The target was a rhodanese-like domain-containing protein from Lactobacillales, possibly a single domain of a longer chain. Its binding site lay along a helix and the neighboring loops and strand, where a 65-residue helical minibinder was placed.

Target sequence: MKDEKANKDMVLVSTRSKKEYMGNISGYNYIKNTGEVKGAVYGKISKTSGDVAYLTNDDKTMKNPAEELKYWKDHGITPDKEVVFYCGTGWRATAAFFLAKEEGYNNVKIYDGGWYDWDKSHQKDPEKYPVQKGTPGTSSYKVYAGNEASR

Starting binder sequence: RFFEFKFFKNPNTKKILKKAEEIFKTEDDKEAKFDKIYELVKKYTKDYKEFLSLALFVFQKLFKV

At the start, the binder's third and fourth helices covered target Trp91, Phe97, Phe98 and Met62, with salt bridges to target Lys101, Glu102, Lys109 and Asp112. Every structure and outcome here was computed, and no binding was measured. Each variant was made from the running best and compared with it.

## Variant 1: E31M

E31M was predicted to be neutral, so it was not kept. Binder Glu31, in helix 3, had formed a salt bridge with target Lys109. Methionine gave up that bridge but packed against Phe97, Lys109 and Ile110, and the extra nonpolar contact may have offset the lost charge pair.

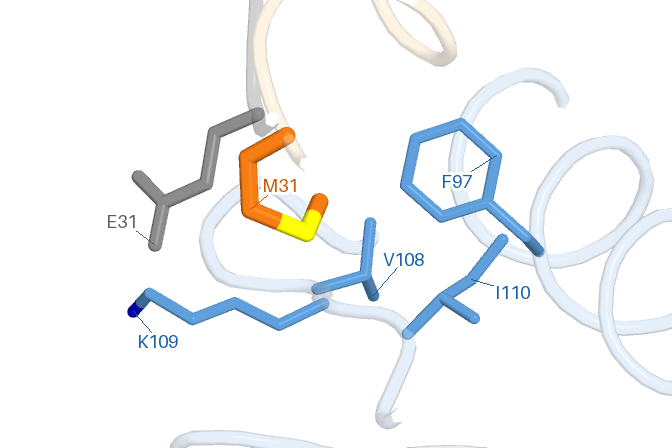
E31M near target Phe97, Lys109 and Ile110, with the old side chain in gray, the new one in orange and target residues in blue. Here and below, any dashes link polar atoms that lie close in one sampled model; a bond that most other predictions lack is treated as absent in the text.

## Variant 2: K49R

K49R scored level with the running best and was set aside. Binder Lys49, in helix 4, only grazed target Met62. Arginine kept the positive charge and hydrogen-bonded to the Met62 backbone, but this brought no predicted gain.

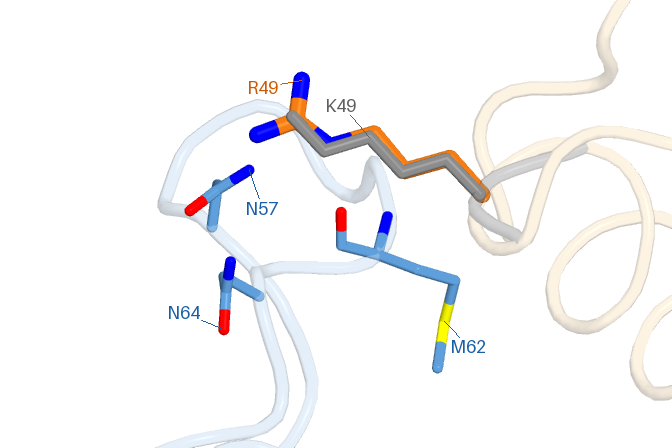
K49R beside target Asn57, Met62 and Asn64.

## Variant 3: F3Y+F59I

F3Y+F59I outperformed the starting design in silico by a wide margin and became the running best. In binder helix 1, Tyr3 packed against target Lys60, which phenylalanine had hardly reached. In helix 4, Phe59 had contacted target Thr94 and Phe98, and Ile59 added Trp91 and Ala95. Binder Ile37 also gained contact with Phe98. The smaller, branched isoleucine may have let the helices settle together better, although this variant could not separate the two mutations.

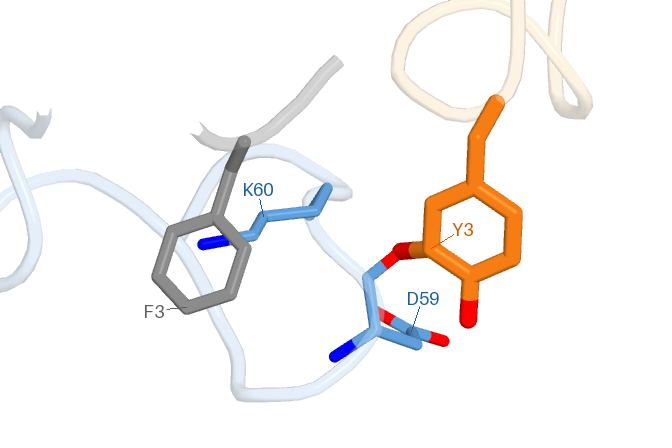
F3Y near target Asp59 and Lys60, with the old binder overlaid on the new pose.

## Variant 4: E4N+F34W

E4N+F34W was predicted to make little difference and was dropped. Binder position 4 merely brushed target Lys60 with either side chain. In helix 3, Trp34 kept the contacts of Phe34 with target Thr94, Phe97 and Ile110 and added Phe98. The patch seemed to have room for a larger ring without rewarding it.

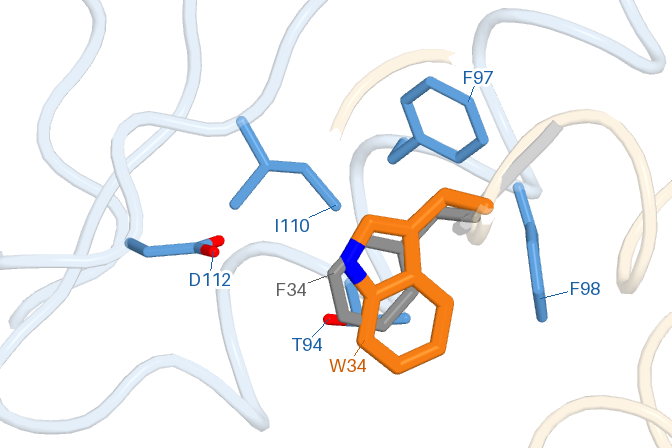
F34W among target Thr94, Phe97, Phe98 and Ile110.

## Variant 5: F63E

F63E was expected to reduce affinity and was rejected. Binder Phe63, late in helix 4, had rested on target Gly90 and Trp91, whereas glutamate made no lasting contact. Binder Val65 lost Trp91 and Ile59 lost Ala95. New contacts elsewhere, including binder Tyr3 with Trp91, apparently could not replace an aromatic ring over this nonpolar surface.

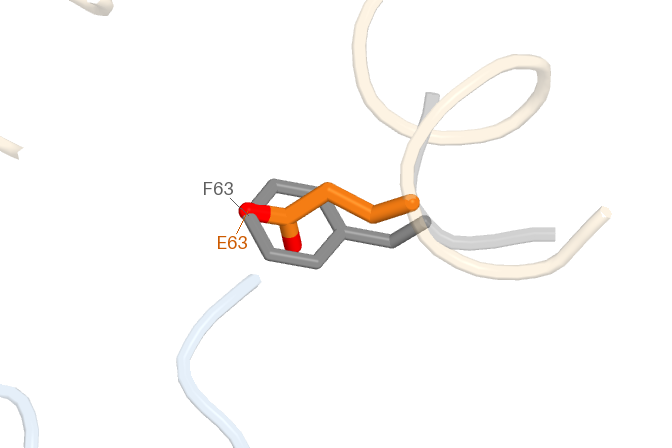
F63E with the old binder overlaid on the new pose and no target residue near enough to be drawn.

## Variant 6: L56S

L56S scored far below the running best and was discarded. Binder Leu56, in helix 4, had packed against target Val52, Met62 and Ala95. Serine only just reached Ala95, and binder Ile37, Lys42 and Ile59 also lost contacts. A short polar side chain probably left this hydrophobic space unfilled.

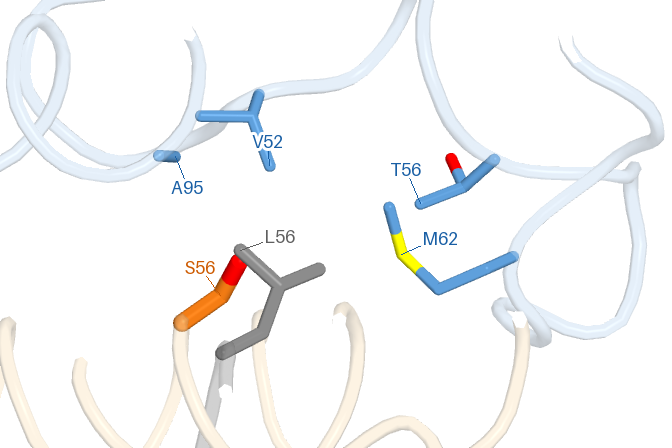
L56S among target Val52, Met62 and Ala95.

## Variant 7: Y3M

Y3M came out neutral in silico and was not adopted. Binder Met3 kept the contact with target Lys60 and added Asp51. Elsewhere, binder Tyr48 gained a hydrogen bond to target Glu103, while Phe51 lost Phe98. Position 3 did not appear to need a ring.

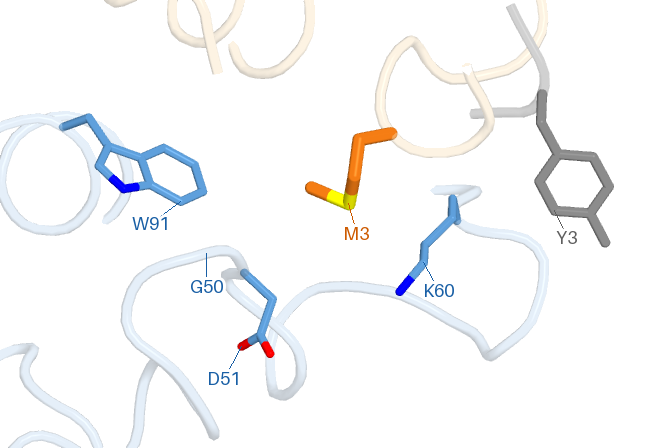
Y3M near target Asp51 and Lys60, with the old binder overlaid on the new pose.

## Variant 8: Y3F+E39D

Y3F+E39D scored about the same as the running best, which stayed in place. The restored binder Phe3 packed against target Thr56 and Lys60, and position 39 in helix 3 had no consistent target contact with either acid. Since tyrosine seemed dispensable, the gain in variant 3 probably came mainly from F59I.

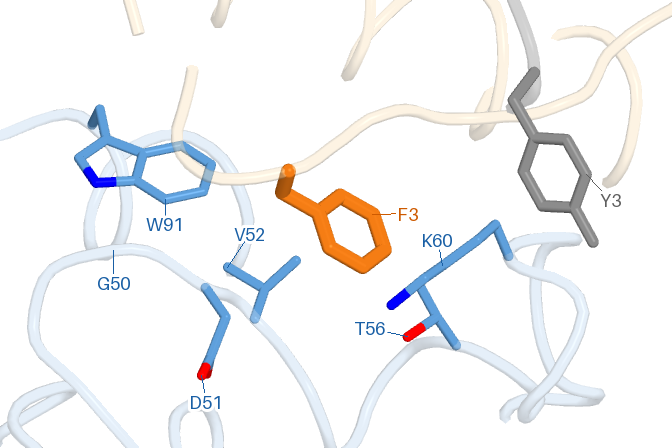
Y3F near target Thr56 and Lys60, with the old binder overlaid on the new pose.

## Variant 9: F51M+V65N

F51M+V65N was predicted to be deleterious and was not kept. In binder helix 4, Met51 retained the contact of Phe51 with target Glu102 but lost Phe98. At the binder's C-terminus, Asn65 gave up the packing of Val65 against target Trp91. Binder Ile37, Lys42 and Ile59 lost contacts too. Both mutations removed nonpolar contact with a target ring, so either could have been responsible.

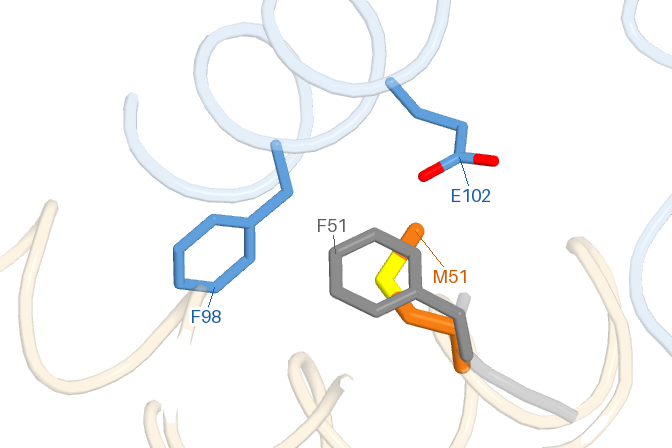
F51M beside target Phe98 and Glu102.

## Variant 10: E4M+F34E

E4M+F34E underperformed in silico and was rejected. Binder Met4, like glutamate, scarcely met target Lys60. Glu34 still touched target Phe97 and Ile110, but it lost Thr94 and put a negative charge close to Asp112. Repulsion and the loss of the ring made F34E the likelier cause, though it was not tested alone.

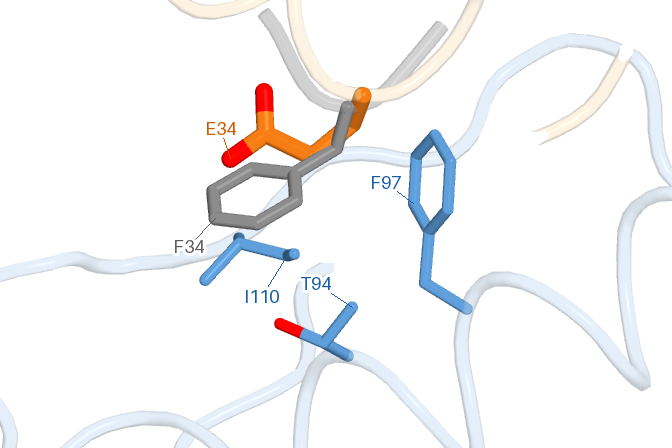
F34E among target Thr94, Phe97 and Ile110.

## Variant 11: Y38F+S53D

Y38F+S53D was expected to enhance affinity and became the running best. In binder helix 3, Phe38 kept the packing of tyrosine against target Phe98, Lys101 and Glu102, without the hydrogen bond to Glu102. In helix 4, Ser53 had hardly reached target Met62, while Asp53 packed against Thr61 and hydrogen-bonded to the Met62 backbone.

Binder Lys49 also gained a bond to that backbone and Tyr48 one to target Glu103, while Phe51 lost Phe98. A firmer hold on the Met62 loop may have helped, but neither mutation was isolated.

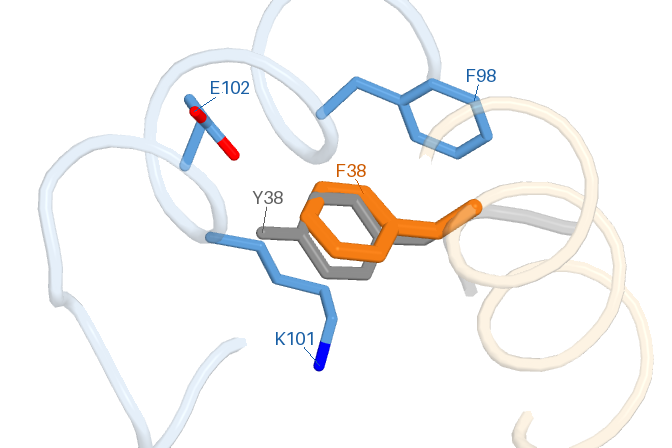
Y38F against target Phe98, Lys101 and Glu102.

## Variant 12: E31N

With E31N, predicted affinity was essentially unchanged, and the mutation was left out. Binder Glu31 now only packed against target Lys109. Asparagine kept that contact and added a hydrogen bond to the Ile110 backbone. A bond at the rim competes with water, which may explain the lack of benefit.

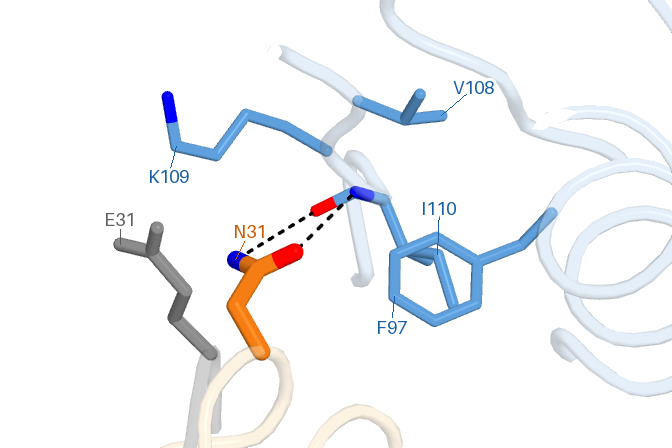
E31N beside target Phe97, Lys109 and Ile110.

## Variant 13: F38Q+L52V

F38Q+L52V was predicted to be strongly deleterious and was discarded. Binder Phe38 had covered target Phe98, Lys101 and Glu102, and Leu52 in helix 4 had packed against Met62 and Leu99. The variant could not be placed reliably on the target, so its contacts were unknown. Losing hydrophobic bulk from both helices was a plausible cause.

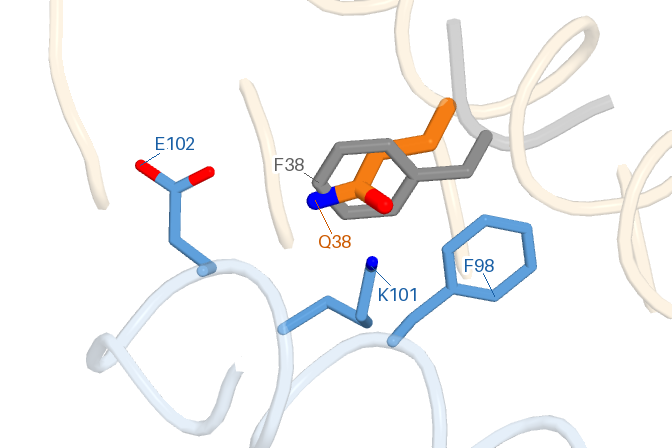
F38Q with target Phe98, Lys101 and Glu102.

## Variant 14: F2Y

F2Y neither outperformed nor underperformed in silico and was not retained. In the binder's N-terminal loop, Phe2 had skimmed target Asp59, whereas tyrosine packed against Lys60. This peripheral contact seemed to matter little.

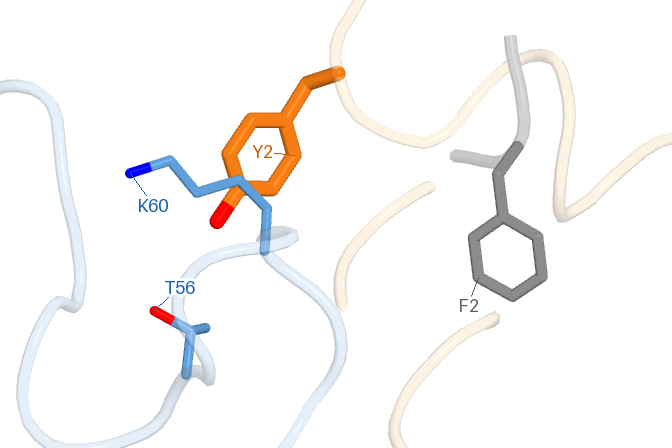
F2Y near target Thr56 and Lys60, with the old binder overlaid on the new pose.

## Variant 15: I37V

I37V was predicted to be neutral, leaving the running best unchanged. Valine in binder helix 3 still reached target Phe98 despite being one carbon smaller. Binder Lys30 lost its salt bridge to target Asp112, which suggested that this pair was not essential.

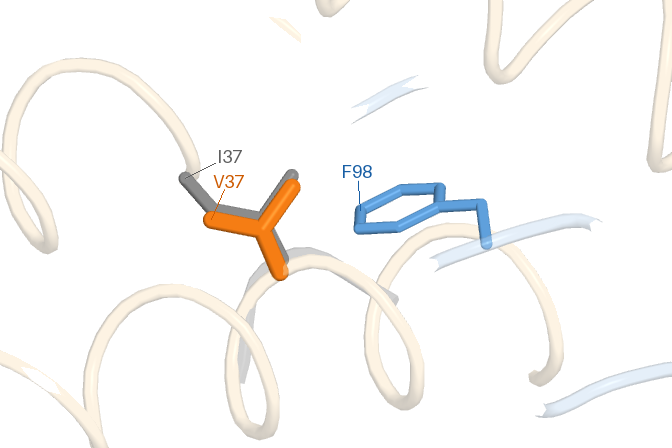
I37V beside target Phe98.

## Variant 16: A55S

A55S was predicted to be beneficial and was carried forward as the running best. In binder helix 4, alanine and serine both packed against target Phe98. The added hydroxyl showed no hydrogen bond to the target, and binder Leu52 lost contact with Leu99. The contacts did not explain the gain.

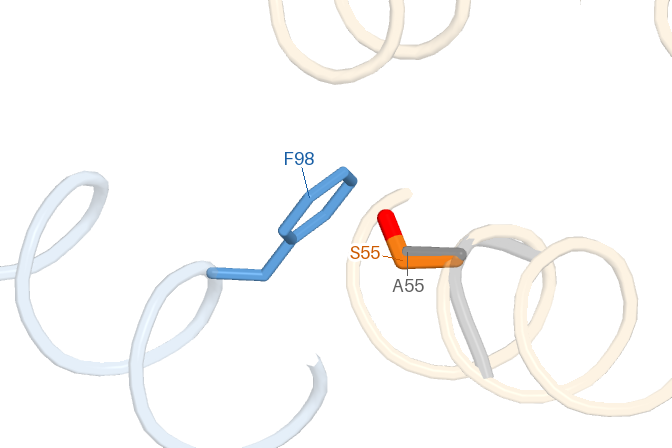
A55S beside target Phe98.

## Variant 17: F2Y+E31N

F2Y+E31N scored on a par with the running best and was set aside. Binder Tyr2 packed against target Asp59, where Phe2 now had no stable contact, and Asn31 again bonded to the target Ile110 backbone. Two mutations that had been neutral separately remained so together.

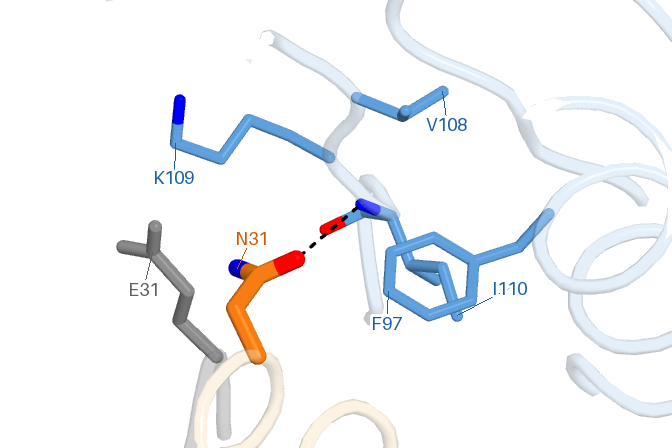
E31N near target Phe97, Lys109 and Ile110.

## Variant 18: E31N

E31N alone, now alongside Ser55, was again predicted to be neutral and was not kept. Binder Asn31 preserved the contact of glutamate with target Lys109 and bonded to the Ile110 backbone. The repeated result showed that an added hydrogen bond need not improve a prediction.

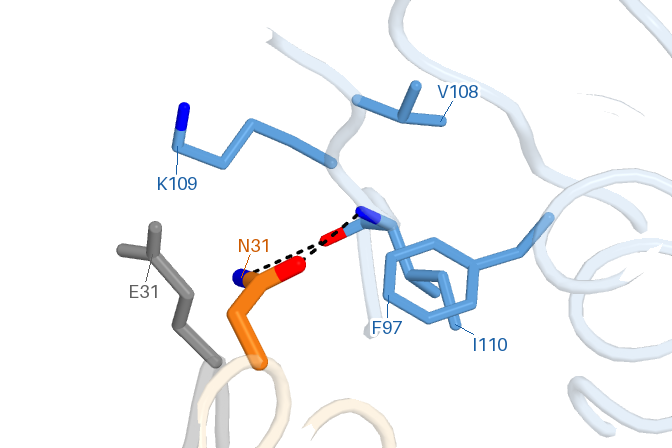
E31N with target Phe97, Lys109 and Ile110.

## Variant 19: L56R

L56R was expected to reduce affinity sharply and was rejected. Binder Leu56 had packed against target Val52 and Met62. Arginine kept Met62 but exchanged Val52 for Thr56 and formed no salt bridge. Taken with L56S, this suggested that the space needed a hydrophobic side chain of suitable shape, and that length alone was not enough.

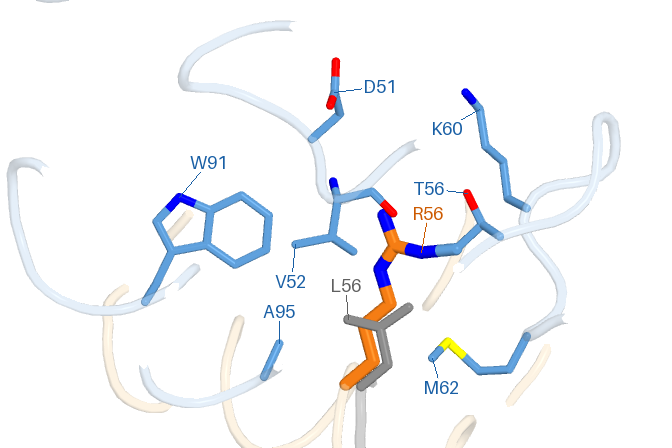
L56R among target Val52, Thr56, Met62 and Ala95.

## The resulting design

The best design overall was variant 16, which carried F3Y+Y38F+S53D+A55S+F59I. It scored far above the starting design, and its interface was predicted with confidence.

Final binder sequence: RFYEFKFFKNPNTKKILKKAEEIFKTEDDKEAKFDKIFELVKKYTKDYKEFLDLSLFVIQKLFKV

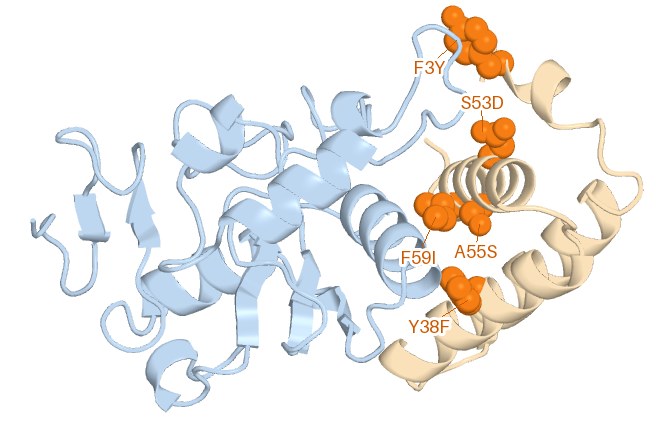
The final complex, with the target in pale blue, the binder in pale orange and side chains that differ from the start as orange spheres.

## What this target wants from a binder

The predictions favored a hydrophobic core. The clearest cases were binder Leu56 against target Val52 and Met62, and binder Phe63 over Gly90 and Trp91. Paired mutations also supported isoleucine at binder position 59 against target Trp91, Thr94, Ala95 and Phe98, an aromatic ring at 34 against Phe97 and Ile110, and another at 38 against Phe98. They gave reason to keep binder Phe51, Leu52 and Val65, although the share of each was unresolved.

Around that core, the predictions favored binder Asp53, bonded to the target Met62 backbone and introduced together with Phe38, and a serine at binder position 55 beside Phe98. Binder positions 2, 3, 31, 37 and 49 tolerated the substitutions tried, and extra contacts there brought no clear predicted gain.

The changes to avoid, by these predictions, were polar or charged side chains at binder position 56, an acid at 63 or probably at 34 near target Asp112, and the removal of hydrophobic bulk from 38 and 52 together.